# Reshaping a nanobody against TusA

The target is the sulfurtransferase TusA from Hyphomicrobiales.

Target sequence: MTDETALDLDLSGLKCPLPVLRTAKALRGLPEGARLRVSCTDPMAAIDIPNLVRETGDRLDATERDGPLLRFTIRRGGAGPDPAG

Starting nanobody, numbered sequentially along its chain: QVQLVESGGGLVQTGDSLRLSCAASGRTSSIYAMGWFRQAPGKERELVAAISLIFDVPYYADFAKGRFTISRDNAKNMLYLRMSSLKPEDTAVYYCAALVKDYRGGRYYDWDYWGQGTQVTVSS

Computed backbone of the complex, before any changes:
């Protein structure tokens, strides 16, 4: 029995814009509070995925790098992004 | 707020090298990505290179790979673009841009802050 229940999405080998589009689709299908772990190899994902998470109002809980591999742990938030200021 | 000021543009010949600089000031601790764009007359602005400050990972457009190098100096809040083997088709205004945490006005496809640009002209 594991304590970790993150849904894993492996987008290795995919190029911009596919990693961000697939991540956005996966987040829309998850309930509030769920976790999504995304693996990517396109260096543009290092910019696109944090930008997506900022715009959707979800949380970027963790980032990891292992050579070309980038991993993001995202927490599904409530409805839509919060307005700033 | 973040202010970005580019420098280092100029007139060079085909095959030359040139280094562009971008000085960032203001709330620079909120920056999580920086990049270089260029716009040639009559063309849409296009991404040249970018770097994630989260992972310290660079990205390069296909035309830039092998010729251009993006780098940064965090202590000085500087972003650089070293361009080598320059060609006439690299002639453009080059812009520095940044993405920041908590920027409310941004849309997914827009970067949050932009410099005024620096002209690079490559003669044949």
């Amino acid at each position: 029995m594991t304590d970790e229940t993150a849904l894993d999405l492996d987008l290795s080998g995919l190029k911009c814009p596919l990693p961000v589009l697939r991540t956005a689709k996966a987040l829309r299908g998850l309930p509030e509070g769920a976790r999504l772990r995304v693996s990517c190899t396109d260096p543009m994902a290092a910019i696109d995925i944090p930008n997506l998470v900022r715009e959707t109002g979800d949380r970027l809980d963790a980032t990891e790098r292992d050579g070309p591999l980038l991993r993001f742990t995202i927490r599904r938030g409530g409805a839509g992004p919060d307005p700033a200021g | 707020q973040v202010q970005l000021v580019e420098s280092g543009g100029g007139l060079v010949q085909t095959g030359d090298s040139l280094r562009l600089s971008c000085a960032a000031s203001g709330r620079t601790s909120s920056i999580y990505a920086m990049g270089w764009f260029r716009q040639a007359p009559g063309k849409e602005r296009e991404l040249v290179a970018a770097i994630s400050l989260i992972f310290d990972v660079p990205y390069y457009a296909d035309f830039a790979k092998g010729r251009f190098t993006i780098s940064r100096d965090n202590a000085k809040n500087m972003l650089y673009l070293r361009m080598s083997s320059l060609k006439p088709e690299d002639t453009a205004v080059y812009y520095c841009a940044a993405l920041v945490k908590d920027y409310r006005g941004g849309r997914y496809y827009d970067w949050d802050y932009w410099g005024q640009g620096t002209q690079v002209t490559v003669s044949s």

Nothing here is measured: all structures and effects on binding are a model's predictions.

## CDR2 and CDR3 around target P43, I47 and R54

Round 1 makes two replacements in the binder, P58→G in CDR2 and D102→E in CDR3. P58 only grazes target P43, as D102 does target R54. Is this variant worth pursuing for binding?

Not for binding, which is predicted to be about unchanged. E102 forms a backbone hydrogen bond with target R54, and binder Y32 and L99 gain contacts with target N51, while binder V57 loses its packing against target P43. These shifts may cancel. The starting design remains the baseline, the best design so far.

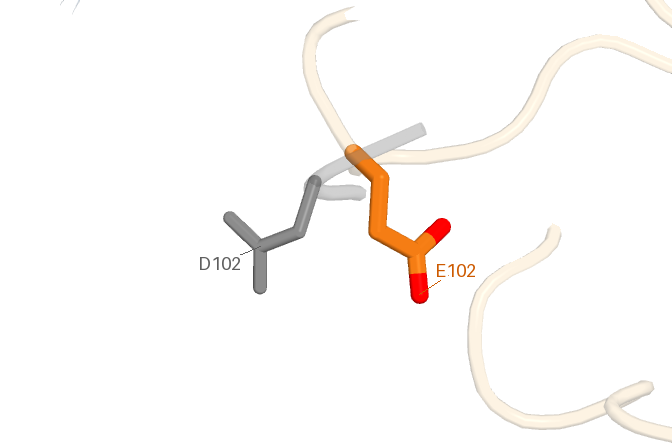
Close-up of D102→E, with no target residue near enough to draw; throughout, old side chains are gray, new ones orange and target residues blue. In every panel, a dashed line is a polar contact in that particular model; the text goes by what most predictions agree on, which may be fewer bonds.

Round 2 tries W111→F in CDR3, where the tryptophan rests against target I47. Is this expected to increase affinity?

No, a decrease is expected. The model cannot place the variant with confidence, so its contacts are unknown. The smaller ring plausibly covers less of the hydrophobic isoleucine.

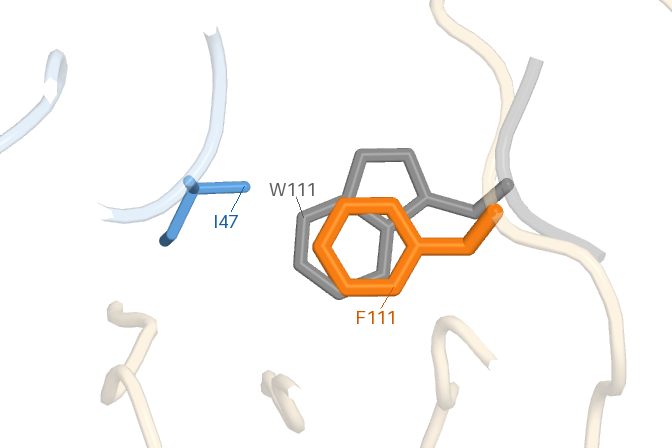
W111→F beside target I47.

Round 3 pairs P58→E, at the fringe of target P43, with W111→R, against target I47. Suppose someone predicts that this variant binds better than the baseline. Do you agree?

Disagree; it is predicted to bind worse, and no reliable pose emerges. A charged arginine would be a poor partner for isoleucine, though the glutamate may share the blame.

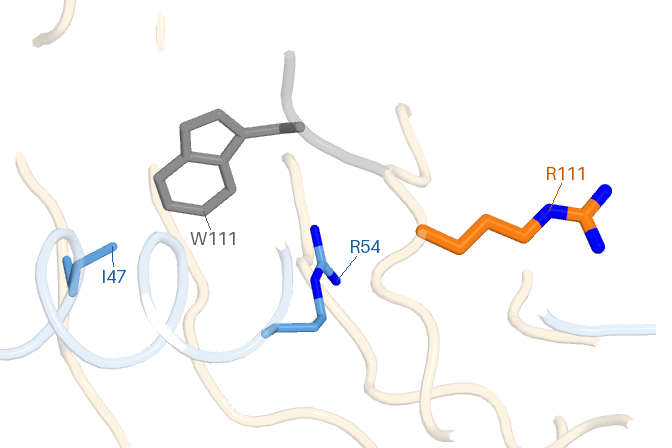
W111→R with target I47 and R54, the variant laid onto the earlier design's pose.

## The target helix around N51

Round 4 makes L99→N in CDR3. The leucine lies loosely among target I47, N51 and R54. Is the variant expected to bind less well than the baseline?

No, far better binding is predicted, and this variant becomes the baseline. N99 hydrogen-bonds to target N51, while binder Y108 gains packing against target D48 and a backbone hydrogen bond with target E55. A compact amide probably suits this polar stretch of helix better than leucine, and may help the rest of CDR3 settle.

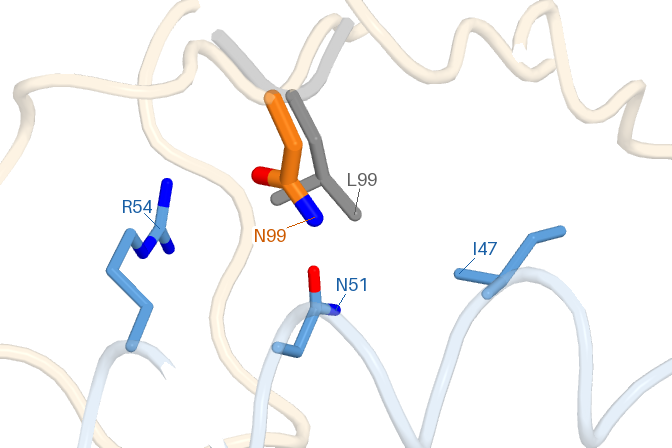
L99→N among target I47, N51 and R54.

Round 5 tries N99→Q, changing the residue that now hydrogen-bonds to target N51. What is the verdict on predicted binding: tighter, looser or the same?

Far looser, by prediction, with no dependable pose. Glutamine keeps the amide but adds a methylene, which suggests that length matters here as well as polarity.

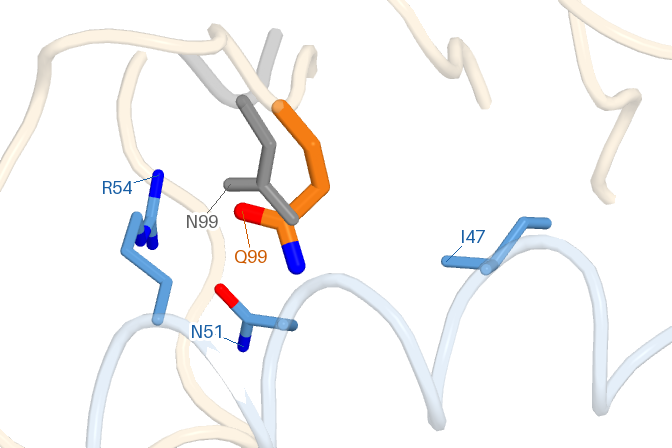
N99→Q among target I47, N51 and R54.

Round 6 combines A33→S in CDR1 with G105→P in CDR3. A33 sits against target I47, and G105 has no lasting contact with the target. Is the binder improved?

It appears not; predicted binding worsens sharply. The modelled complex is too uncertain to supply contacts that explain this, and neither the added hydroxyl nor the stiffer backbone can be blamed alone.

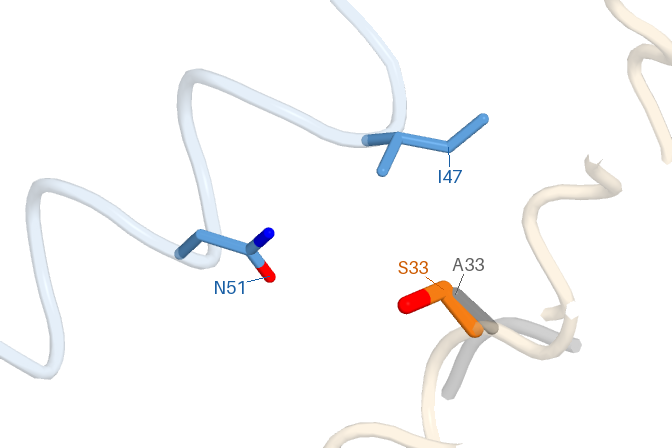
A33→S near target I47 and N51.

Round 7 brings A33→M, against target I47, together with N99→W, at the hydrogen bond to target N51. Is this variant worth pursuing for binding?

No, it is predicted to bind far worse, and its placement is unresolved. Both side chains grow considerably, so crowding against the helix is a reasonable guess.

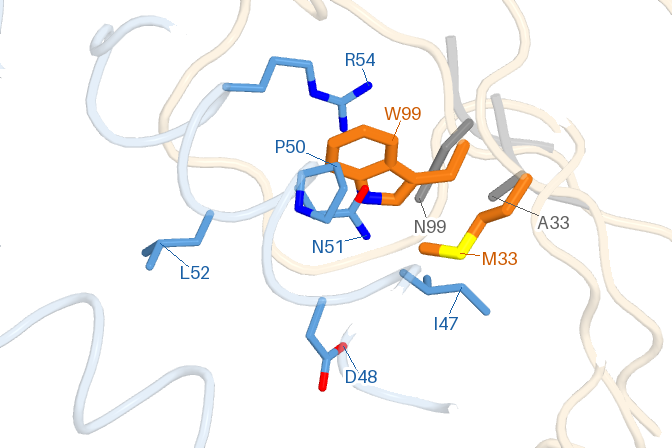
N99→W and A33→M laid onto the earlier design's pose, with target I47, D48, P50, N51, L52 and R54.

Round 8 tests G106→N, at a CDR3 glycine that just brushes target E55. Is affinity expected to rise?

No, a large fall is expected. N106 makes only glancing contact with target R54 and E55, and binder Y108 loses its packing against target D48. In this version of the loop, glycine may permit a backbone shape that keeps Y108 seated.

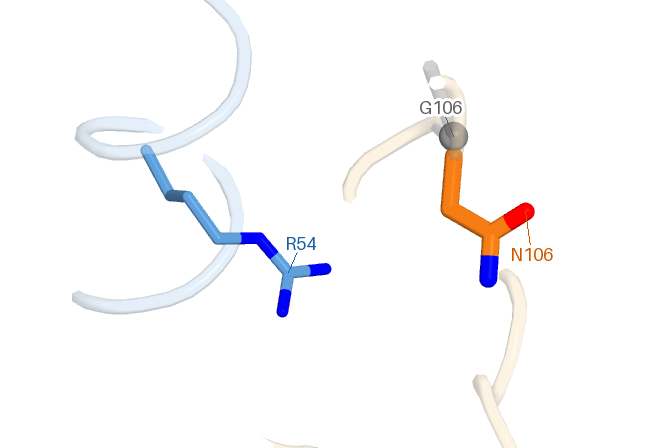
G106→N near target R54.

Round 9 joins A33→S with Y103→K. A33 leans on target I47, and Y103, in CDR3, has a backbone hydrogen bond with target R54. Would you agree with a claim that this variant beats the baseline in predicted binding?

Agree; it is predicted to bind better, and both replacements are carried forward. K103 keeps the backbone bond. S33 eases away from target I47, and binder A50 now packs against that residue. This repacking may help, but the credit cannot be divided. Since round 6 also contains S33, the accompanying replacement evidently matters.

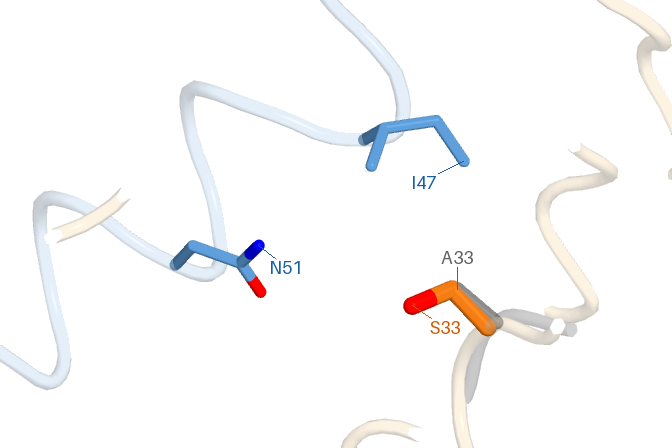
A33→S with target I47 and N51.

## CDR2 and the surface around target P43

Round 10 makes P58→W and R104→N. P58 skims target P43, while R104, in CDR3, has no steady partner on the target. Would this variant be expected to bind less well than the baseline?

Yes, weaker binding is predicted. Neither new side chain adds a contact, and binder V57 loses its packing against target P43. The same loss brings no net penalty in round 1, so the contacts do not fully explain the result.

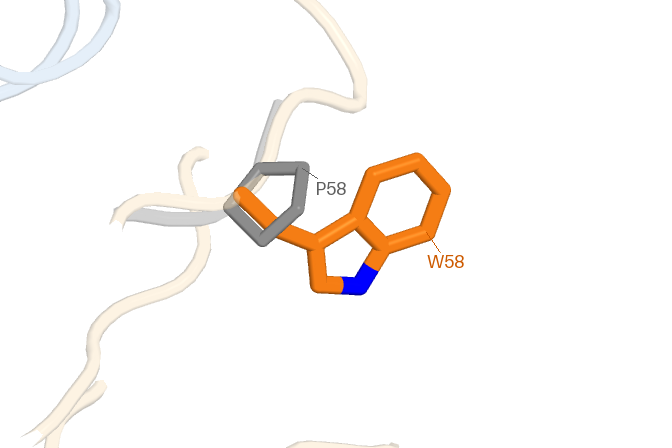
P58→W, with no target residue near enough to draw.

Round 11 introduces I51→F and V57→L, both in CDR2. I51 has only slight contact with target I47, whereas V57 lies against target P43 and R65. Is predicted binding tighter, looser or the same?

Tighter, the model predicts, and the pair enters the baseline. F51 remains marginal to the interface. L57 keeps both of valine's contacts and also reaches target L70. That added hydrophobic contact is a likely contributor, although F51 could act indirectly by shaping the loop.

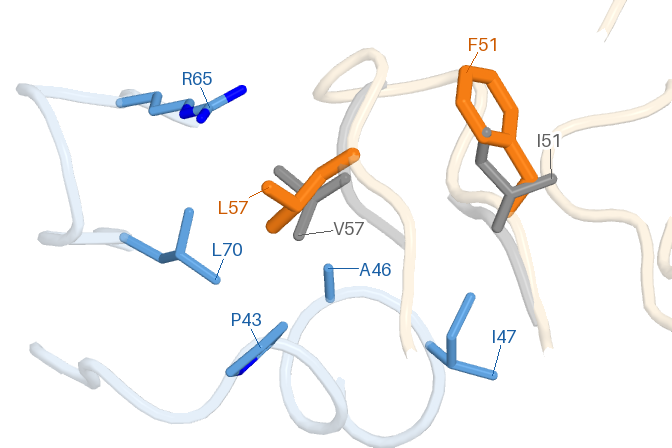
V57→L and I51→F with target P43, A46, I47, R65 and L70.

## CDR3 and CDR1 along target P50 to E55

Round 12 makes W111→Y and D112→Y. W111 covers target I47, and D112 forms a salt bridge with target R54. Do these replacements improve the binder?

It appears not; computed binding is far worse. Y111 hardly reaches target I47, and Y112 holds no stable contact. Binder V100 and Y108 lose their backbone hydrogen bonds with target R54 and E55 respectively, though binder G105 and G106 gain such bonds with E55. Both the smaller ring, as in round 2, and the missing negative charge probably contribute.

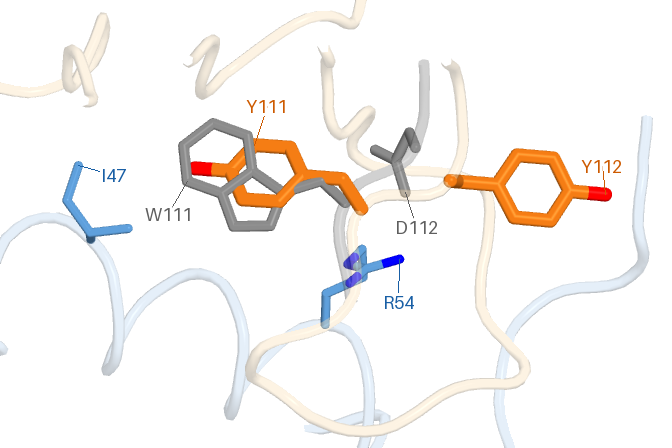
D112→Y and W111→Y with target I47 and R54.

Round 13 couples P58→L with D110→R. Both old residues are peripheral, P58 near target P43 and D110 near target R54. Is this variant worth pursuing for binding?

No, it is predicted to bind far worse, without a trustworthy pose. Turning an acid into an arginine could repel target R54, but the effect cannot be separated from that of losing the proline.

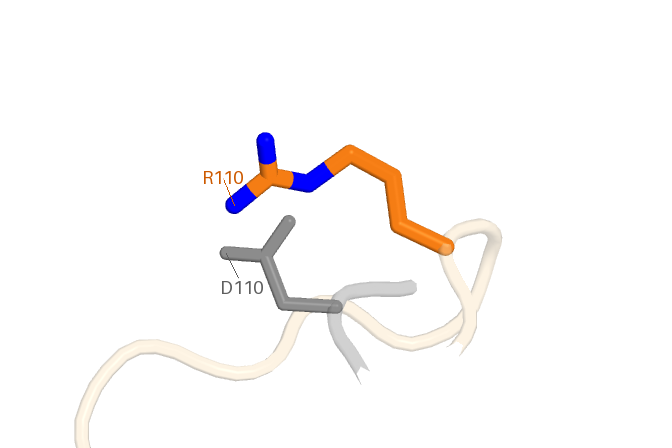
D110→R, with no target residue near enough to draw.

Round 14 tries R104→H and Y108→M. R104 now lightly touches target R54 and G57. Y108 nestles against target V20, D48, N51 and L52, with backbone hydrogen bonds to N51 and E55. Is an increase in affinity expected?

No, a large decrease is expected. M108 retains only the packing against target L52, and H104 makes faint contacts with target E55, P81 and D82. Binder F55 also loses its packing against target E64. A flexible methionine probably cannot fill the site as the broad ring does, though H104 may add to the loss.

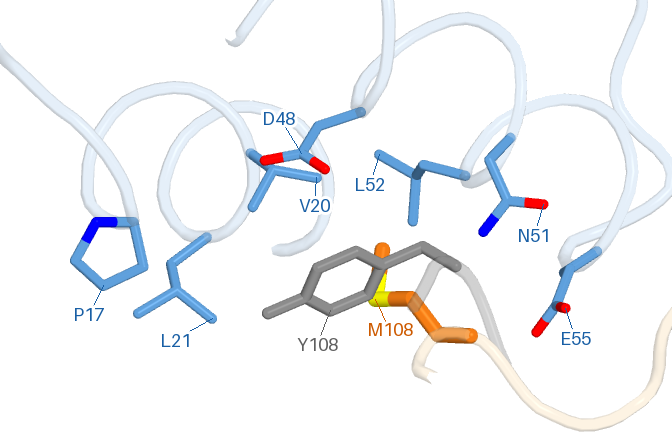
Y108→M with target P17, V20, L21, D48, N51, L52 and E55.

Round 15 tests G105→P alone, at a glycine that still lacks a steady target contact. The claim is that its predicted binding is better than the baseline's. Agree or disagree?

Disagree; predicted binding is about equal, and the baseline stands. P105 rests against target R54 and E55. Binder N99 gains a hydrogen bond to target R54, and binder R104 packs against target E55 and bonds to its backbone, while binder Y32 loses packing against target N51. Added contacts evidently do not guarantee a predicted gain.

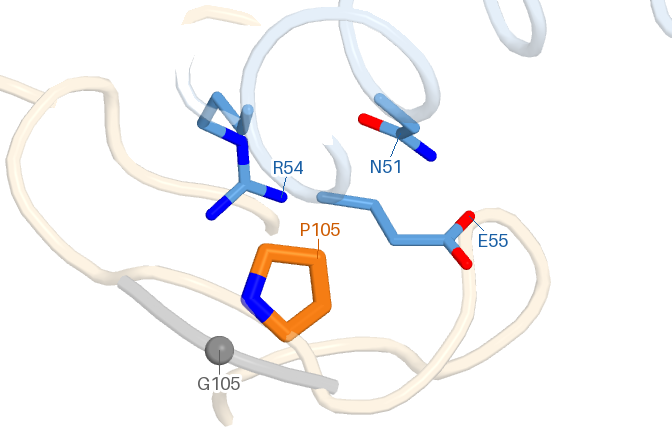
G105→P with target N51, R54 and E55.

Round 16 makes Y32→L in CDR1. The tyrosine lies across target P50 and N51 and hydrogen-bonds to the latter. Is binding expected to weaken?

No, comparable binding is predicted, and the baseline is kept. L32 has no persistent target contact, and binder N99 also loses its hydrogen bond to target N51. Both bonds seem dispensable at this stage, so the benefit of N99 may extend beyond that one interaction.

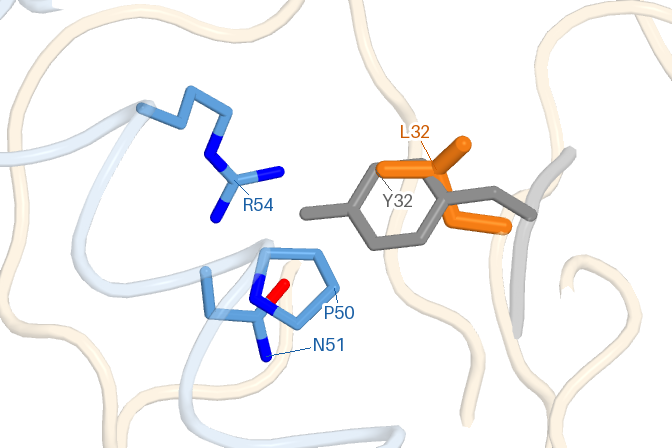
Y32→L with target P50, N51 and R54.

Round 17 combines Y32→L, V100→T, G105→P and G106→N. Y32 engages target P50 and N51, and V100 has a backbone hydrogen bond with target R54. G105 has no steady partner, and G106 grazes target E55. What is the verdict on predicted binding: tighter, looser or the same?

Tighter, by prediction, and all four replacements join the baseline. T100 keeps the backbone bond, and P105 lies against target R54 and E55. L32 only brushes target R54, as N106 does E55. Binder R104 packs against target E55 and hydrogen-bonds to the backbones of both E55 and T56.

Taken singly, two of these replacements are about neutral in the predictions and G106→N is very harmful, albeit on an earlier baseline. Proline may reshape the loop so that asparagine fits, but V100→T is never tested alone and could also matter.

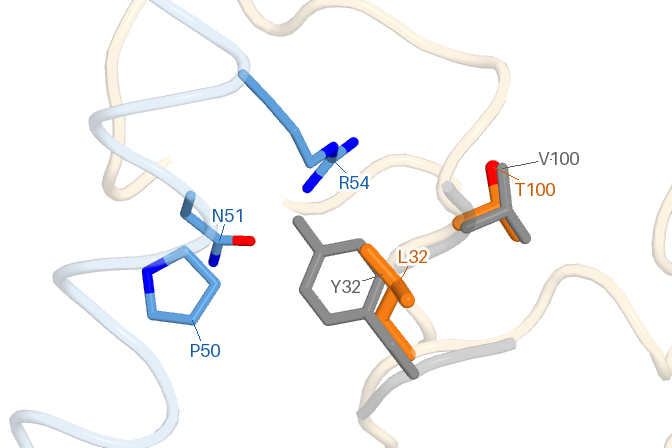
Y32→L and V100→T with target P50, N51 and R54.

## The flanks at target M44 and T56

Round 18 makes D56→Y and Y59→R in CDR2. D56 is just within reach of target R65, and Y59 presses against target P43 and M44. Is the binder improved?

It appears not; modelled binding is far worse, and no pose is convincing. Putting a charge in place of an aromatic ring on this nonpolar patch is a plausible cause, though D56→Y may contribute.

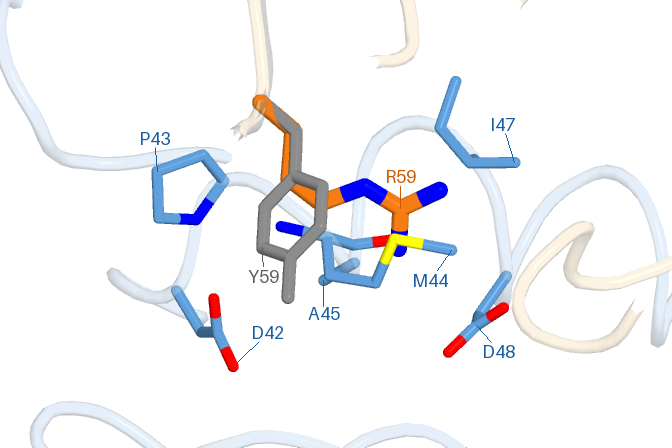
Y59→R laid onto the earlier design's pose, with target D42, P43, M44, A45, I47 and D48.

Round 19 tries R104→Q. The arginine lies along target E55 and hydrogen-bonds to the backbones of E55 and T56. Is this variant worth pursuing for binding?

Not for binding, which is predicted to stay about the same, so R104 remains. Q104 keeps both interactions with target E55 and gives up the bond to T56. A long hydrogen-bond donor seems sufficient here, even without a charge.

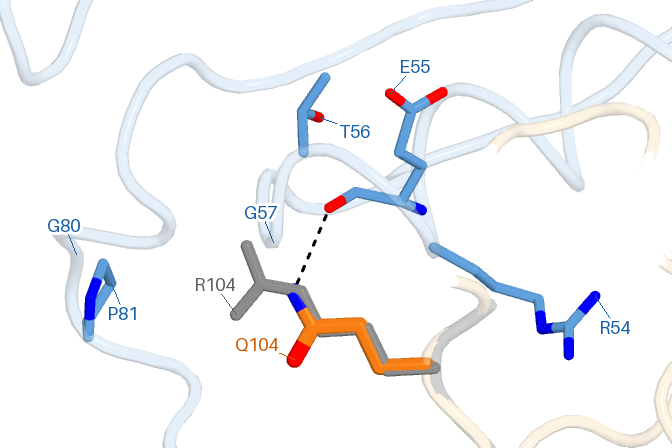
R104→Q with target R54, E55, T56, G57, G80 and P81.

## What TusA wants from a binder

The best design overall is that of round 17, predicted to bind far better than the start and modelled with a confident interface. It carries Y32→L, A33→S, I51→F, V57→L, L99→N, V100→T, Y103→K, G105→P and G106→N.

Final sequence: QVQLVESGGGLVQTGDSLRLSCAASGRTSSILSMGWFRQAPGKERELVAAFSLIFDLPYYADFAKGRFTISRDNAKNMLYLRMSSLKPEDTAVYYCAANTKDKRPNRYYDWDYWGQGTQVTVSS

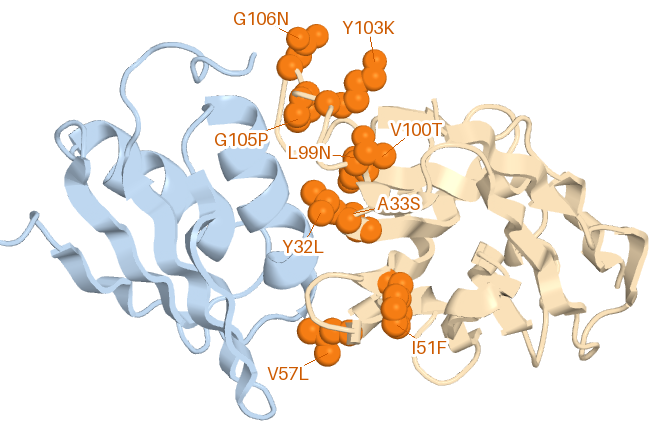
The whole final complex, with the target pale blue, the binder pale orange and side chains that differ from the start as orange spheres.

The predictions favor hydrophobic cover for target P43, M44 and I47, supplied by binder L47, A50, L57, Y59 and W111, with tryptophan preferred to a smaller ring at 111. Binder L57 also reaches target L70, beside the strand surface where binder F55 meets target T63, E64, R65, L70 and F72. F55 is never varied, so its importance is inferred from contacts alone.

Along the polar part of the helix, they favor a compact asparagine at binder position 99, the clearest gain from a single replacement. They also favor keeping binder Y108 against target V20, D48, N51 and L52, and an acid at binder 112 opposite target R54, although both are changed only in pairs. Binder positions 100 and 103 hold target R54 through backbone bonds that survive the side-chain changes tried, and 104 accepts arginine or glutamine.

The predictions argue against longer or bulkier residues at binder 99 and, less cleanly, against arginine at 59, 110 or 111. No variant that replaces binder P58 brings a predicted gain. Binder S33, P105 and N106 each appear in both improved and much poorer variants, so they are best judged together with the replacements that accompany them.